# Side-chain swaps in a minibinder against Msp_0403

The target is Msp_0403, a protein from Methanosphaera, and the sequence used may represent one domain of it.

Target sequence: MQCGLLTEKEGNLLLKIARDNIRCYLENKDYQIPEDIPSIFREKLGVFVTLNINNNLRGCIGYPEPYKPLIDAVLDVSIAAAVNDPRFMPLTLDEFQNITIEISVLTKPTKVIVKDYNEYLDKLEVGVDGLIIESDYNRGLLLPQVPIEQNWDIEEFLENLCYKAGLASDAWMSATTDIFKFQAQIFQE

The binding site combines strands, adjoining loops and part of a helix. The binder has 64 residues and consists of an N-terminal loop followed by three helices.

Starting binder: GLFPPPLSKKDIKNIARNNFPDLIKGFSEKDLDEVFKVYDKLGPKKPSLQSIKESVLIAKKRKQ

Predicted starting complex, target first:
């Protein structure tokens, strides 16, 4: 069982905040968050908001890095997923009636320390760990669910992470490359 | 900044169906798989509806 950052009740409140924020935005109304939000919402955490219609992706935007409070990040990325995801047209009010919302709250990334690149195979877990790779000015990130959705094993996950960063497929084997891992706590409507 | 995660094959095919139905008229599932392959090879530098449209047009040209 995975220990979570947020309780189920806290996750449900985030989902409600995201939905109300999107609704108000689409209706051209001001939105104000509830008073007395949980203290964890003021912690700096990465987050993704995903919108689906009929089990199909309709928008997904996030802040992978934990550089602003969770509540502020959710307000930003819920709107961005709805109307500023360049892969989709802006969400309409008619479509809004049919969305479901998923929020992924990310743990802070930790550097994976290895003596040899083969240790990654034991220290990383497909379906549990999201990954970040960094080498000089190149950086890539893949969420924990990506290798499950793509049906990748751990080596394919690492190769595609390198590809995402604009690196050679074997860059994860290099001592000059840093790999970080994180987890996602997922809340769904 | 804001970060859109990569699109799956299912996602690309659905976006193509929903946004470019005239361009993909007569496409089989294999043709739509090719749209994903083209999109994936172009890379994620600036993922957008336009880059998906370009992938559709390239796949259409290759369909012959």
């Amino acid at each position: 069982m995975q220990c979570g950052l947020l309780t189920e009740k806290e996750g449900n409140l985030l989902l409600k905040i995201a939905r109300d924020n999107i609704r108000c935005y689409l209706e051209n109304k001001d939105y104000q968050i509830p008073e007395d939000i949980p203290s964890i919402f003021r912690e700096k955490l990465g987050v993704f908001v995903t919108l689906n219609i009929n089990n199909n992706l309709r928008g997904c935007i996030g802040y992978p890095e934990p550089y602003k409070p969770l509540i502020d990040a959710v307000l930003d990325v819920s709107i961005a997923a709805a109307v500023n995801d360049p892969r989709f047209m802006p969400l309409t009010l008619d479509e809004f009636q049919n969305i479901t919302i998923e929020i992924s709250v990310l743990t802070k990334p930790t550097k994976v320390i290895v003596k040899d690149y083969n240790e990654y195979l034991d220290k990383l877990e497909v379906g549990v760990d999201g990954l970040i790779i960094e080498s000089d000015y190149n950086r890539g990130l893949l969420l924990p669910q990506v290798p499950i959705e793509q049906n990748w094993d751990i080596e394919e996950f690492l190769e595609n992470l390198c590809y995402k960063a604009g690196l050679a497929s074997d860059a994860w084997m290099s001592a000059t490359t840093d790999i970080f891992k994180f987890q996602a706590q997922i809340f769904q409507e | 900044g804001l970060f859109p995660p990569p699109l799956s094959k299912k996602d690309i095919k659905n976006i193509a169906r929903n946004n470019f139905p005239d361009l993909i008229k007569g496409f089989s599932e294999k043709d739509l798989d090719e749209v994903f392959k083209v999109y994936d090879k172009l890379g994620p530098k600036k993922p957008s509806l336009q880059s998906i449209k370009e992938s559709v047009l390239i796949a259409k040209k290759r369909k012959q």

On the target, the site includes strand residues F48, N56, L57 and C60 to Y63, helix residues D76 and A80, and the loop from D85 to F88. All structures and binding effects here are computed, and none has been measured. Each mutant is built on and compared with the template, meaning the best design so far.

1. K10T+G43R alters binder K10, which hydrogen-bonds to the backbone of target N55 from helix 1, and G43, which has no stable contact from helix 2. This mutant is predicted to be a worse binder than the template. R43 reaches target Y163, but T10 lacks the hydrogen bond and binder P4 loses target I61. Threonine may be too short to reach the backbone, although neither swap is isolated.

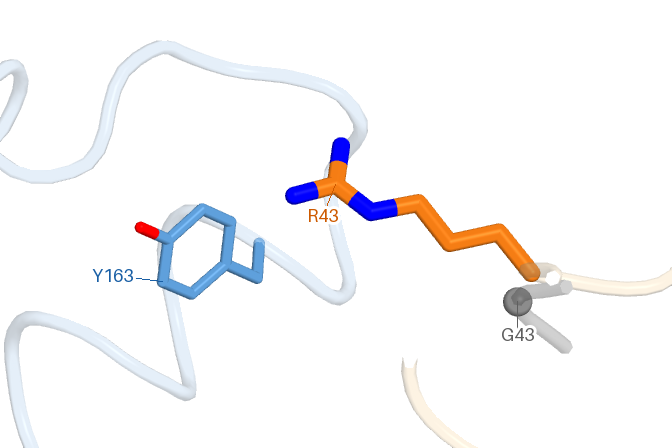
G43R beside target Y163, with the old side chain in gray, the new one in orange and target residues in blue. Throughout, dashed lines are the polar contacts of just the one model drawn; some don't hold up in repeat predictions, and the text doesn't count them.

2. L49F replaces a helix 3 leucine that rests against target R87 and M89 and shares a main-chain hydrogen bond with target P86. The computed verdict is strongly detrimental. F49 keeps the same partners, so the contacts do not explain the loss. A rigid ring may fit this target loop less well than leucine.

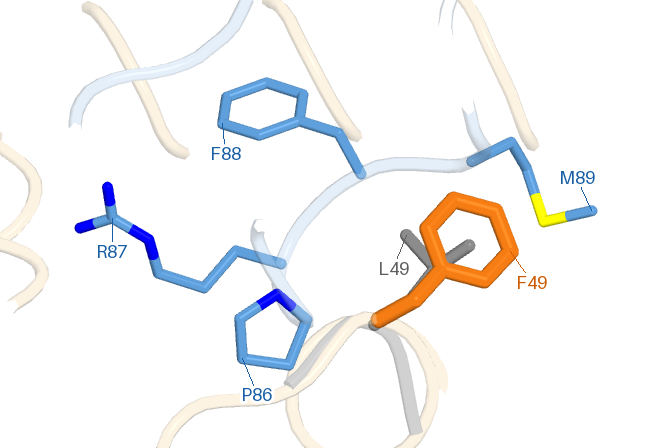
L49F with target P86, R87, F88 and M89.

3. D11L+D40G removes the helix 1 aspartate lying against target L57 and the helix 2 aspartate whose backbone hydrogen-bonds to target Y163. After these swaps, the binder is expected to bind far more loosely. It cannot be placed reliably on the target, so its new contacts are unknown. Glycine may destabilize helix 2, but either swap could be responsible.

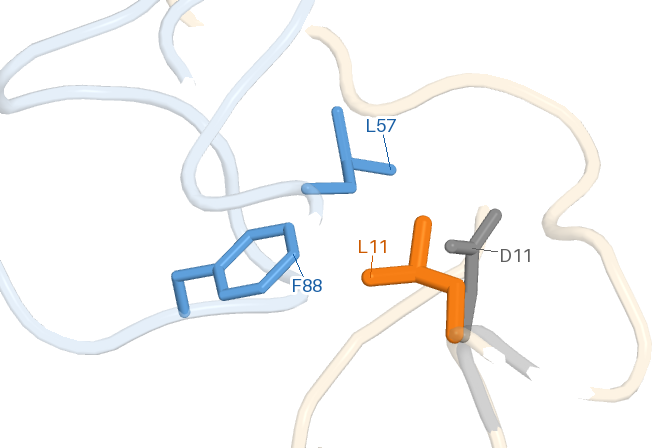
D11L laid onto the template's pose, with target L57 and F88.

4. K10Q+P44W+L49D changes the lysine bonded to target N55, a helix 2 proline that grazes target K164, and the leucine against target R87 and M89. The mutant is predicted to be a much worse binder than the template, and its position on the target is uncertain. A carboxylate plausibly suits the leucine's packing site poorly, though the other swaps may contribute.

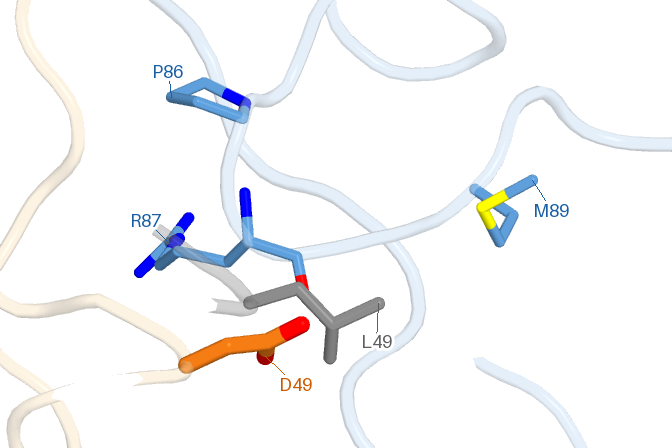
L49D with target P86, R87 and M89.

5. K45D reverses the charge of a helix 2 residue with no lasting target contact. The swap is computed to be inconsequential, and the template stays. D45 also finds no partner, which suggests that charge matters little here. Binder P6 loses target L142 at no evident cost.

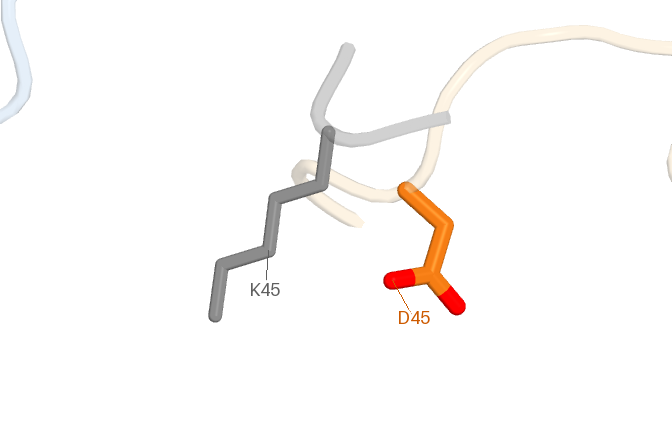
K45D, with no target residue near enough to draw.

6. P4I+P44Y replaces the N-terminal loop proline that touches target I61 and the helix 2 proline near target K164. With these swaps, the binder is predicted to bind more tightly, and the mutant becomes the template. I4 keeps target I61 and adds P86 and R87, while Y44 has no stable contact and binder P6 loses target L142. The branched hydrophobic side chain probably helps by bridging the target's strand and loop, but its effect is not separated from that of P44Y.

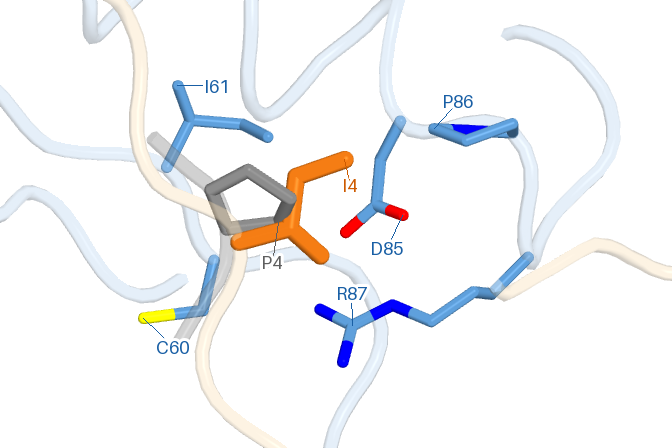
P4I with target C60, I61, D85, P86 and R87.

7. P6E+E34K changes a loop proline that now only brushes target R87 and a helix 2 glutamate without a target partner. The mutant is predicted to be about as good a binder as the template and is not carried forward. E6 forms a salt bridge with target K164, and binder F3 and P5 regain target L141 and L143, respectively. The cost of desolvating the charges or loosening the loop may offset these gains.

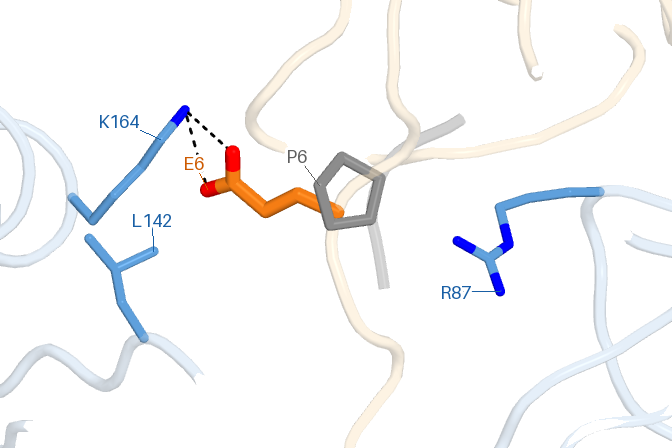
P6E with target R87, L142 and K164.

8. G1E+F3V+K10M alters the terminal glycine, which skims the target around Y63, the lysine bonded to target N55, and binder F3. That phenylalanine lies against target F48 and P64 and pairs its backbone with target G62. The combination is computed to be strongly detrimental. E1 contacts target Y63 and V3 retains the phenylalanine's partners, but M10 lacks the hydrogen bond and binder L49 loses a contact with target F88. Valine may cover too little of the nonpolar surface, although the loss cannot be assigned to one swap.

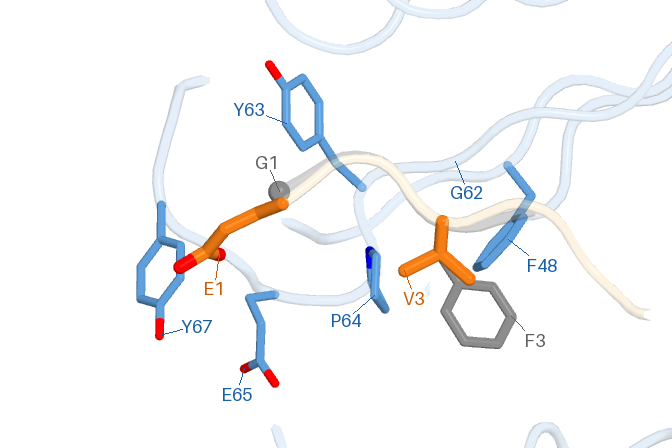
F3V and G1E with target F48, G62, Y63, P64, E65 and Y67.

9. L2H replaces a loop leucine that sits against target I61 and Y63. After L2H, the binder is expected to bind more tightly, and the swap joins the template. H2 keeps those partners, extends to D76 and A80 on the target helix, and hydrogen-bonds to target Y63 and D76. Histidine likely suits this partly polar patch because its ring can both pack and form hydrogen bonds.

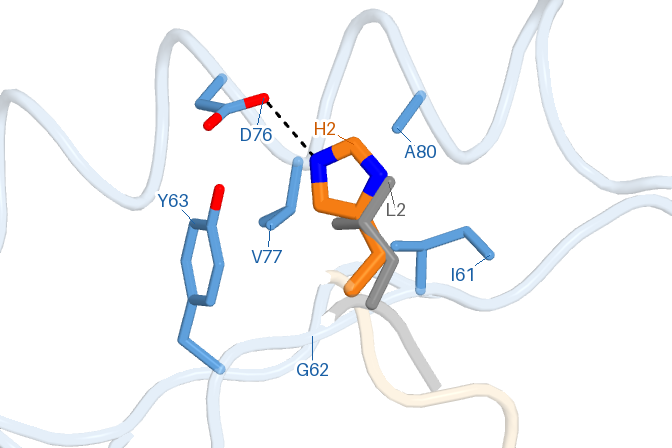
L2H with target I61, Y63, D76 and A80.

10. P5W+I15M changes the loop proline that lies against target F48, C60 and L143, with its backbone bonded to target R87, and the helix 1 isoleucine on target F88. The mutant is predicted to be a far worse binder than the template. No dependable model of the complex results. Tryptophan may be too large for the proline's site and would not constrain the backbone as proline does, though I15M could share the blame.

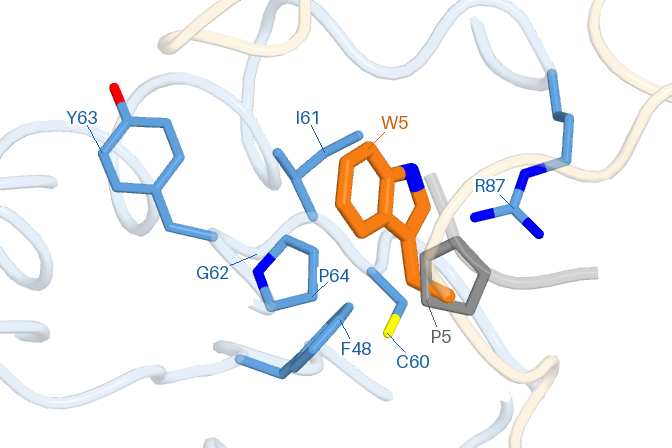
P5W with target F48, C60 to P64, and R87.

11. N19F replaces a helix 1 asparagine in marginal contact with target M89. The computed verdict is detrimental. F19 settles against target F88 and M89, so the contacts alone do not account for the result. Added hydrophobic contact at this edge is evidently not enough to improve the design.

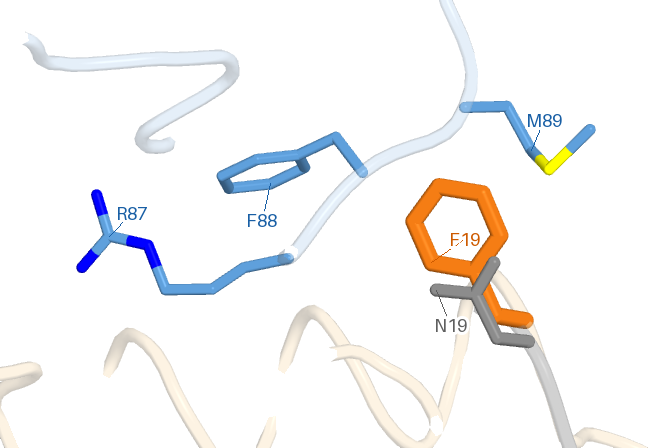
N19F with target R87, F88 and M89.

12. A16V+Y44A+S51T changes one residue in each binder helix, none in steady contact with the target. With these swaps, tighter binding is predicted, and all three enter the template. The new side chains also lack target partners, while binder N14 gains packing against target N56 and binder L49 loses target M89. The benefit may come indirectly from how the helices sit together, and no single swap can be credited.

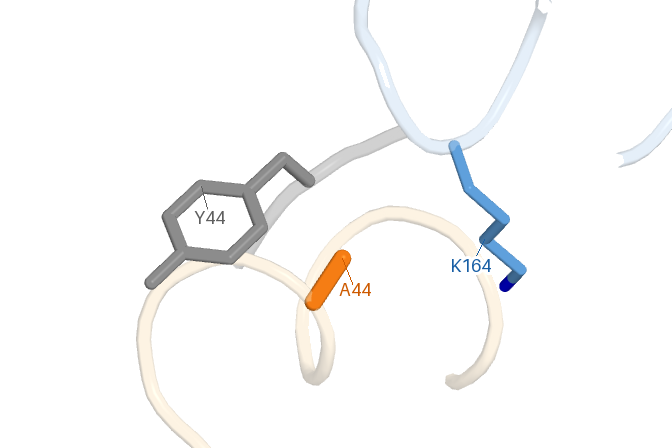
Y44A with target K164.

13. L7Y replaces the loop leucine that leans on target R87. The mutant is predicted to be a much worse binder than the template, with no well-defined binding position. Since this swap is made alone, the likely explanation is that the space beside target R87 accepts leucine but not a larger ring with a polar tip.

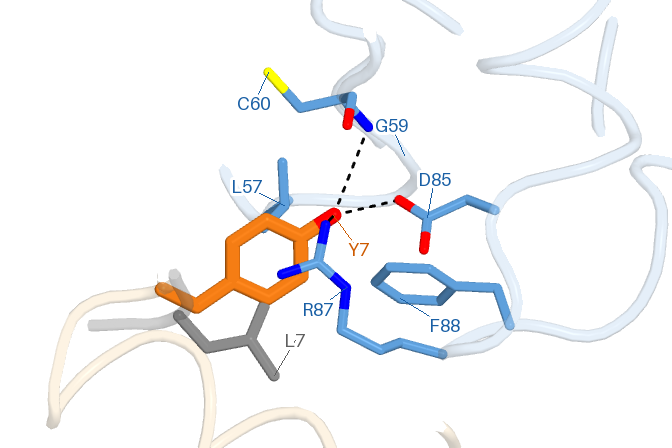
L7Y with target L57, G59, C60, D85, R87 and F88.

14. P5G removes the proline ring that contacts target F48 and C60, at a residue whose backbone bonds to target R87. The swap is computed to be strongly detrimental, and the binder can no longer be positioned with confidence. Glycine offers no side chain and frees the backbone, so proline probably supplies both nonpolar packing and a loop already shaped for the site.

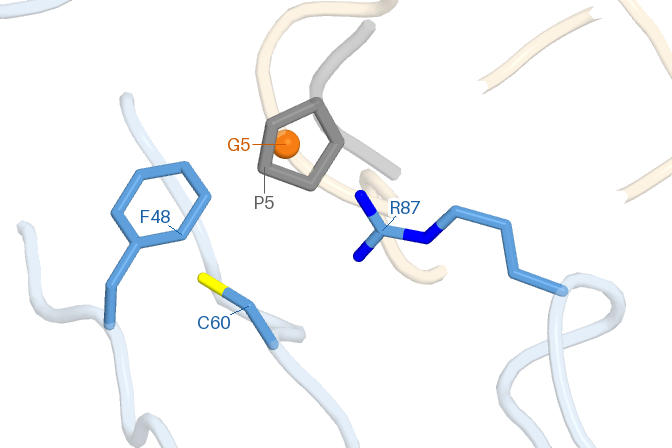
P5G with target F48, C60 and R87.

15. H2I+K10D replaces the histidine hydrogen-bonded to target Y63 and D76 and the lysine bonded to target N55. After these swaps, the binder is expected to bind more loosely. I2 touches only target I61 and Y63, as the earlier leucine did, and D10 has no stable partner. The result agrees with a preference for hydrogen bonding at binder position 2, although K10D may add to the loss.

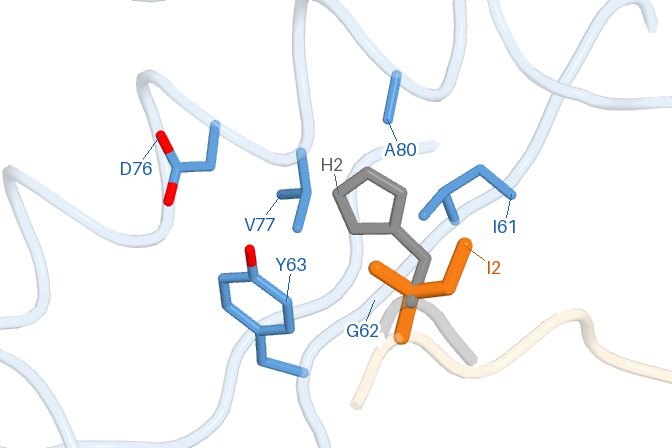
H2I with target I61, Y63, D76 and A80.

16. I4V+I15W+S48E alters the isoleucine spanning target I61, P86 and R87, the isoleucine on target F88, and a loop serine against target P86. The mutant is predicted to be a far worse binder than the template, and its modelled placement is unreliable. All three positions face the same target loop, where reduced reach, added bulk or a new charge could each disturb the fit.

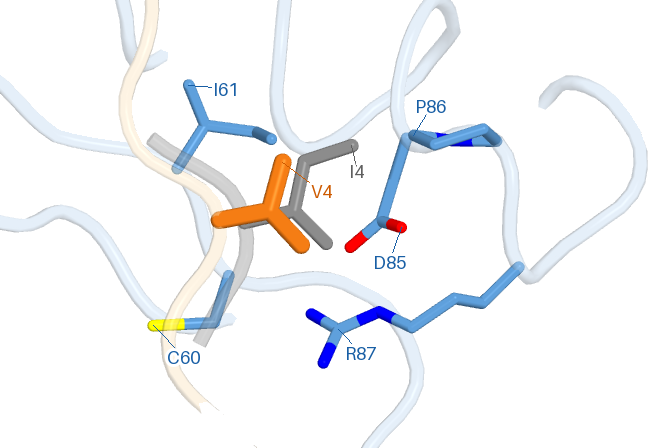
I4V with target C60, I61, D85, P86 and R87.

17. I4M+D40E+L49V changes the same bridging isoleucine, a helix 2 aspartate that now lacks a steady contact, and the leucine engaging target P86 and R87. The computed verdict is detrimental. M4 and V49 keep their predecessors' partners and E40 gains none, leaving the loss unexplained by contacts. Flexible methionine or shorter valine may fit less snugly.

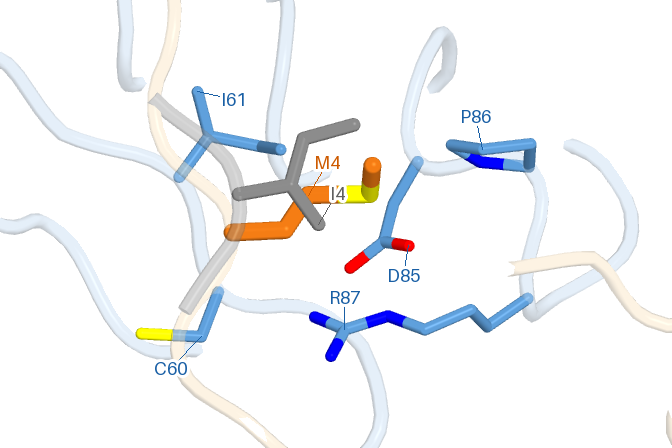
I4M with target C60, I61, D85, P86 and R87.

18. G1N+I4Y replaces the glycine that grazes target Y63 and the isoleucine against target I61, P86 and R87. With these swaps, looser binding is predicted. N1 remains peripheral, Y4 keeps target I61 and P86 but loses R87, and binder L49 regains target M89. A flat ring may fill this space less well than isoleucine, though I4Y is not tested alone.

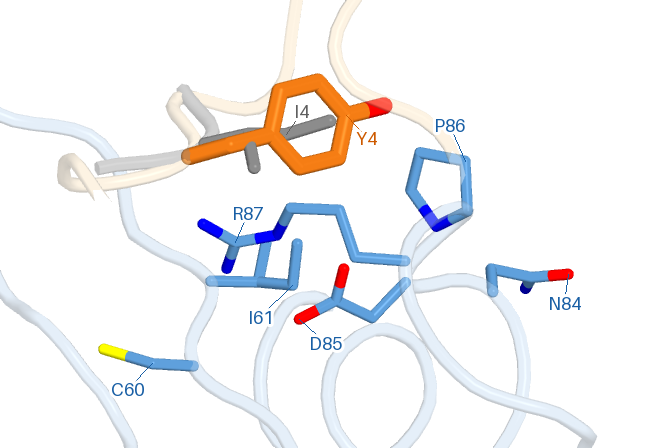
I4Y with target C60, I61 and N84 to R87.

The best design is mutant 12, which differs from the start by L2H+P4I+A16V+P44A+S51T. It is predicted to bind far better than the starting binder, and its interface is modelled with confidence.

Final binder: GHFIPPLSKKDIKNIVRNNFPDLIKGFSEKDLDEVFKVYDKLGAKKPSLQTIKESVLIAKKRKQ

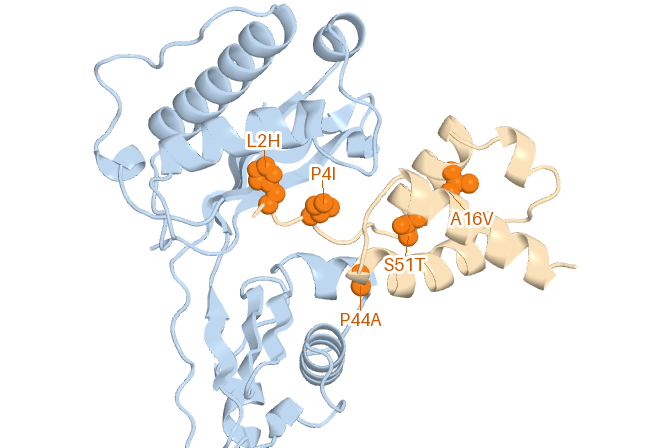
The final complex, with the target in pale blue, the binder in pale orange and side chains that differ from the start as orange spheres.

Against this target, the predictions favor an interface centered on the binder's N-terminal loop. Position 2 does best with histidine, which packs and hydrogen-bonds at target Y63 and D76. Phenylalanine at position 3 covers target F48 and P64 while its backbone pairs with target G62, and isoleucine at position 4 links target I61 to P86 and R87. A rigid proline is favored at position 5, and leucine at positions 7 and 49, both against target R87. On helix 1, the favored designs keep a long hydrogen-bond donor, K10, for target N55 and an aliphatic I15 for target F88. The preferences at binder positions 3, 4, 10 and 15 are less certain because they rest on combined swaps.

The predictions disfavor aromatic replacements at binder positions 7, 19 and 49, and the loss of proline at position 5. A salt bridge to target K164 brings no evident gain in the one mutant that forms it. Overall, they favor closely fitting aliphatic side chains around target P86 to F88 and a polar ring beside target D76.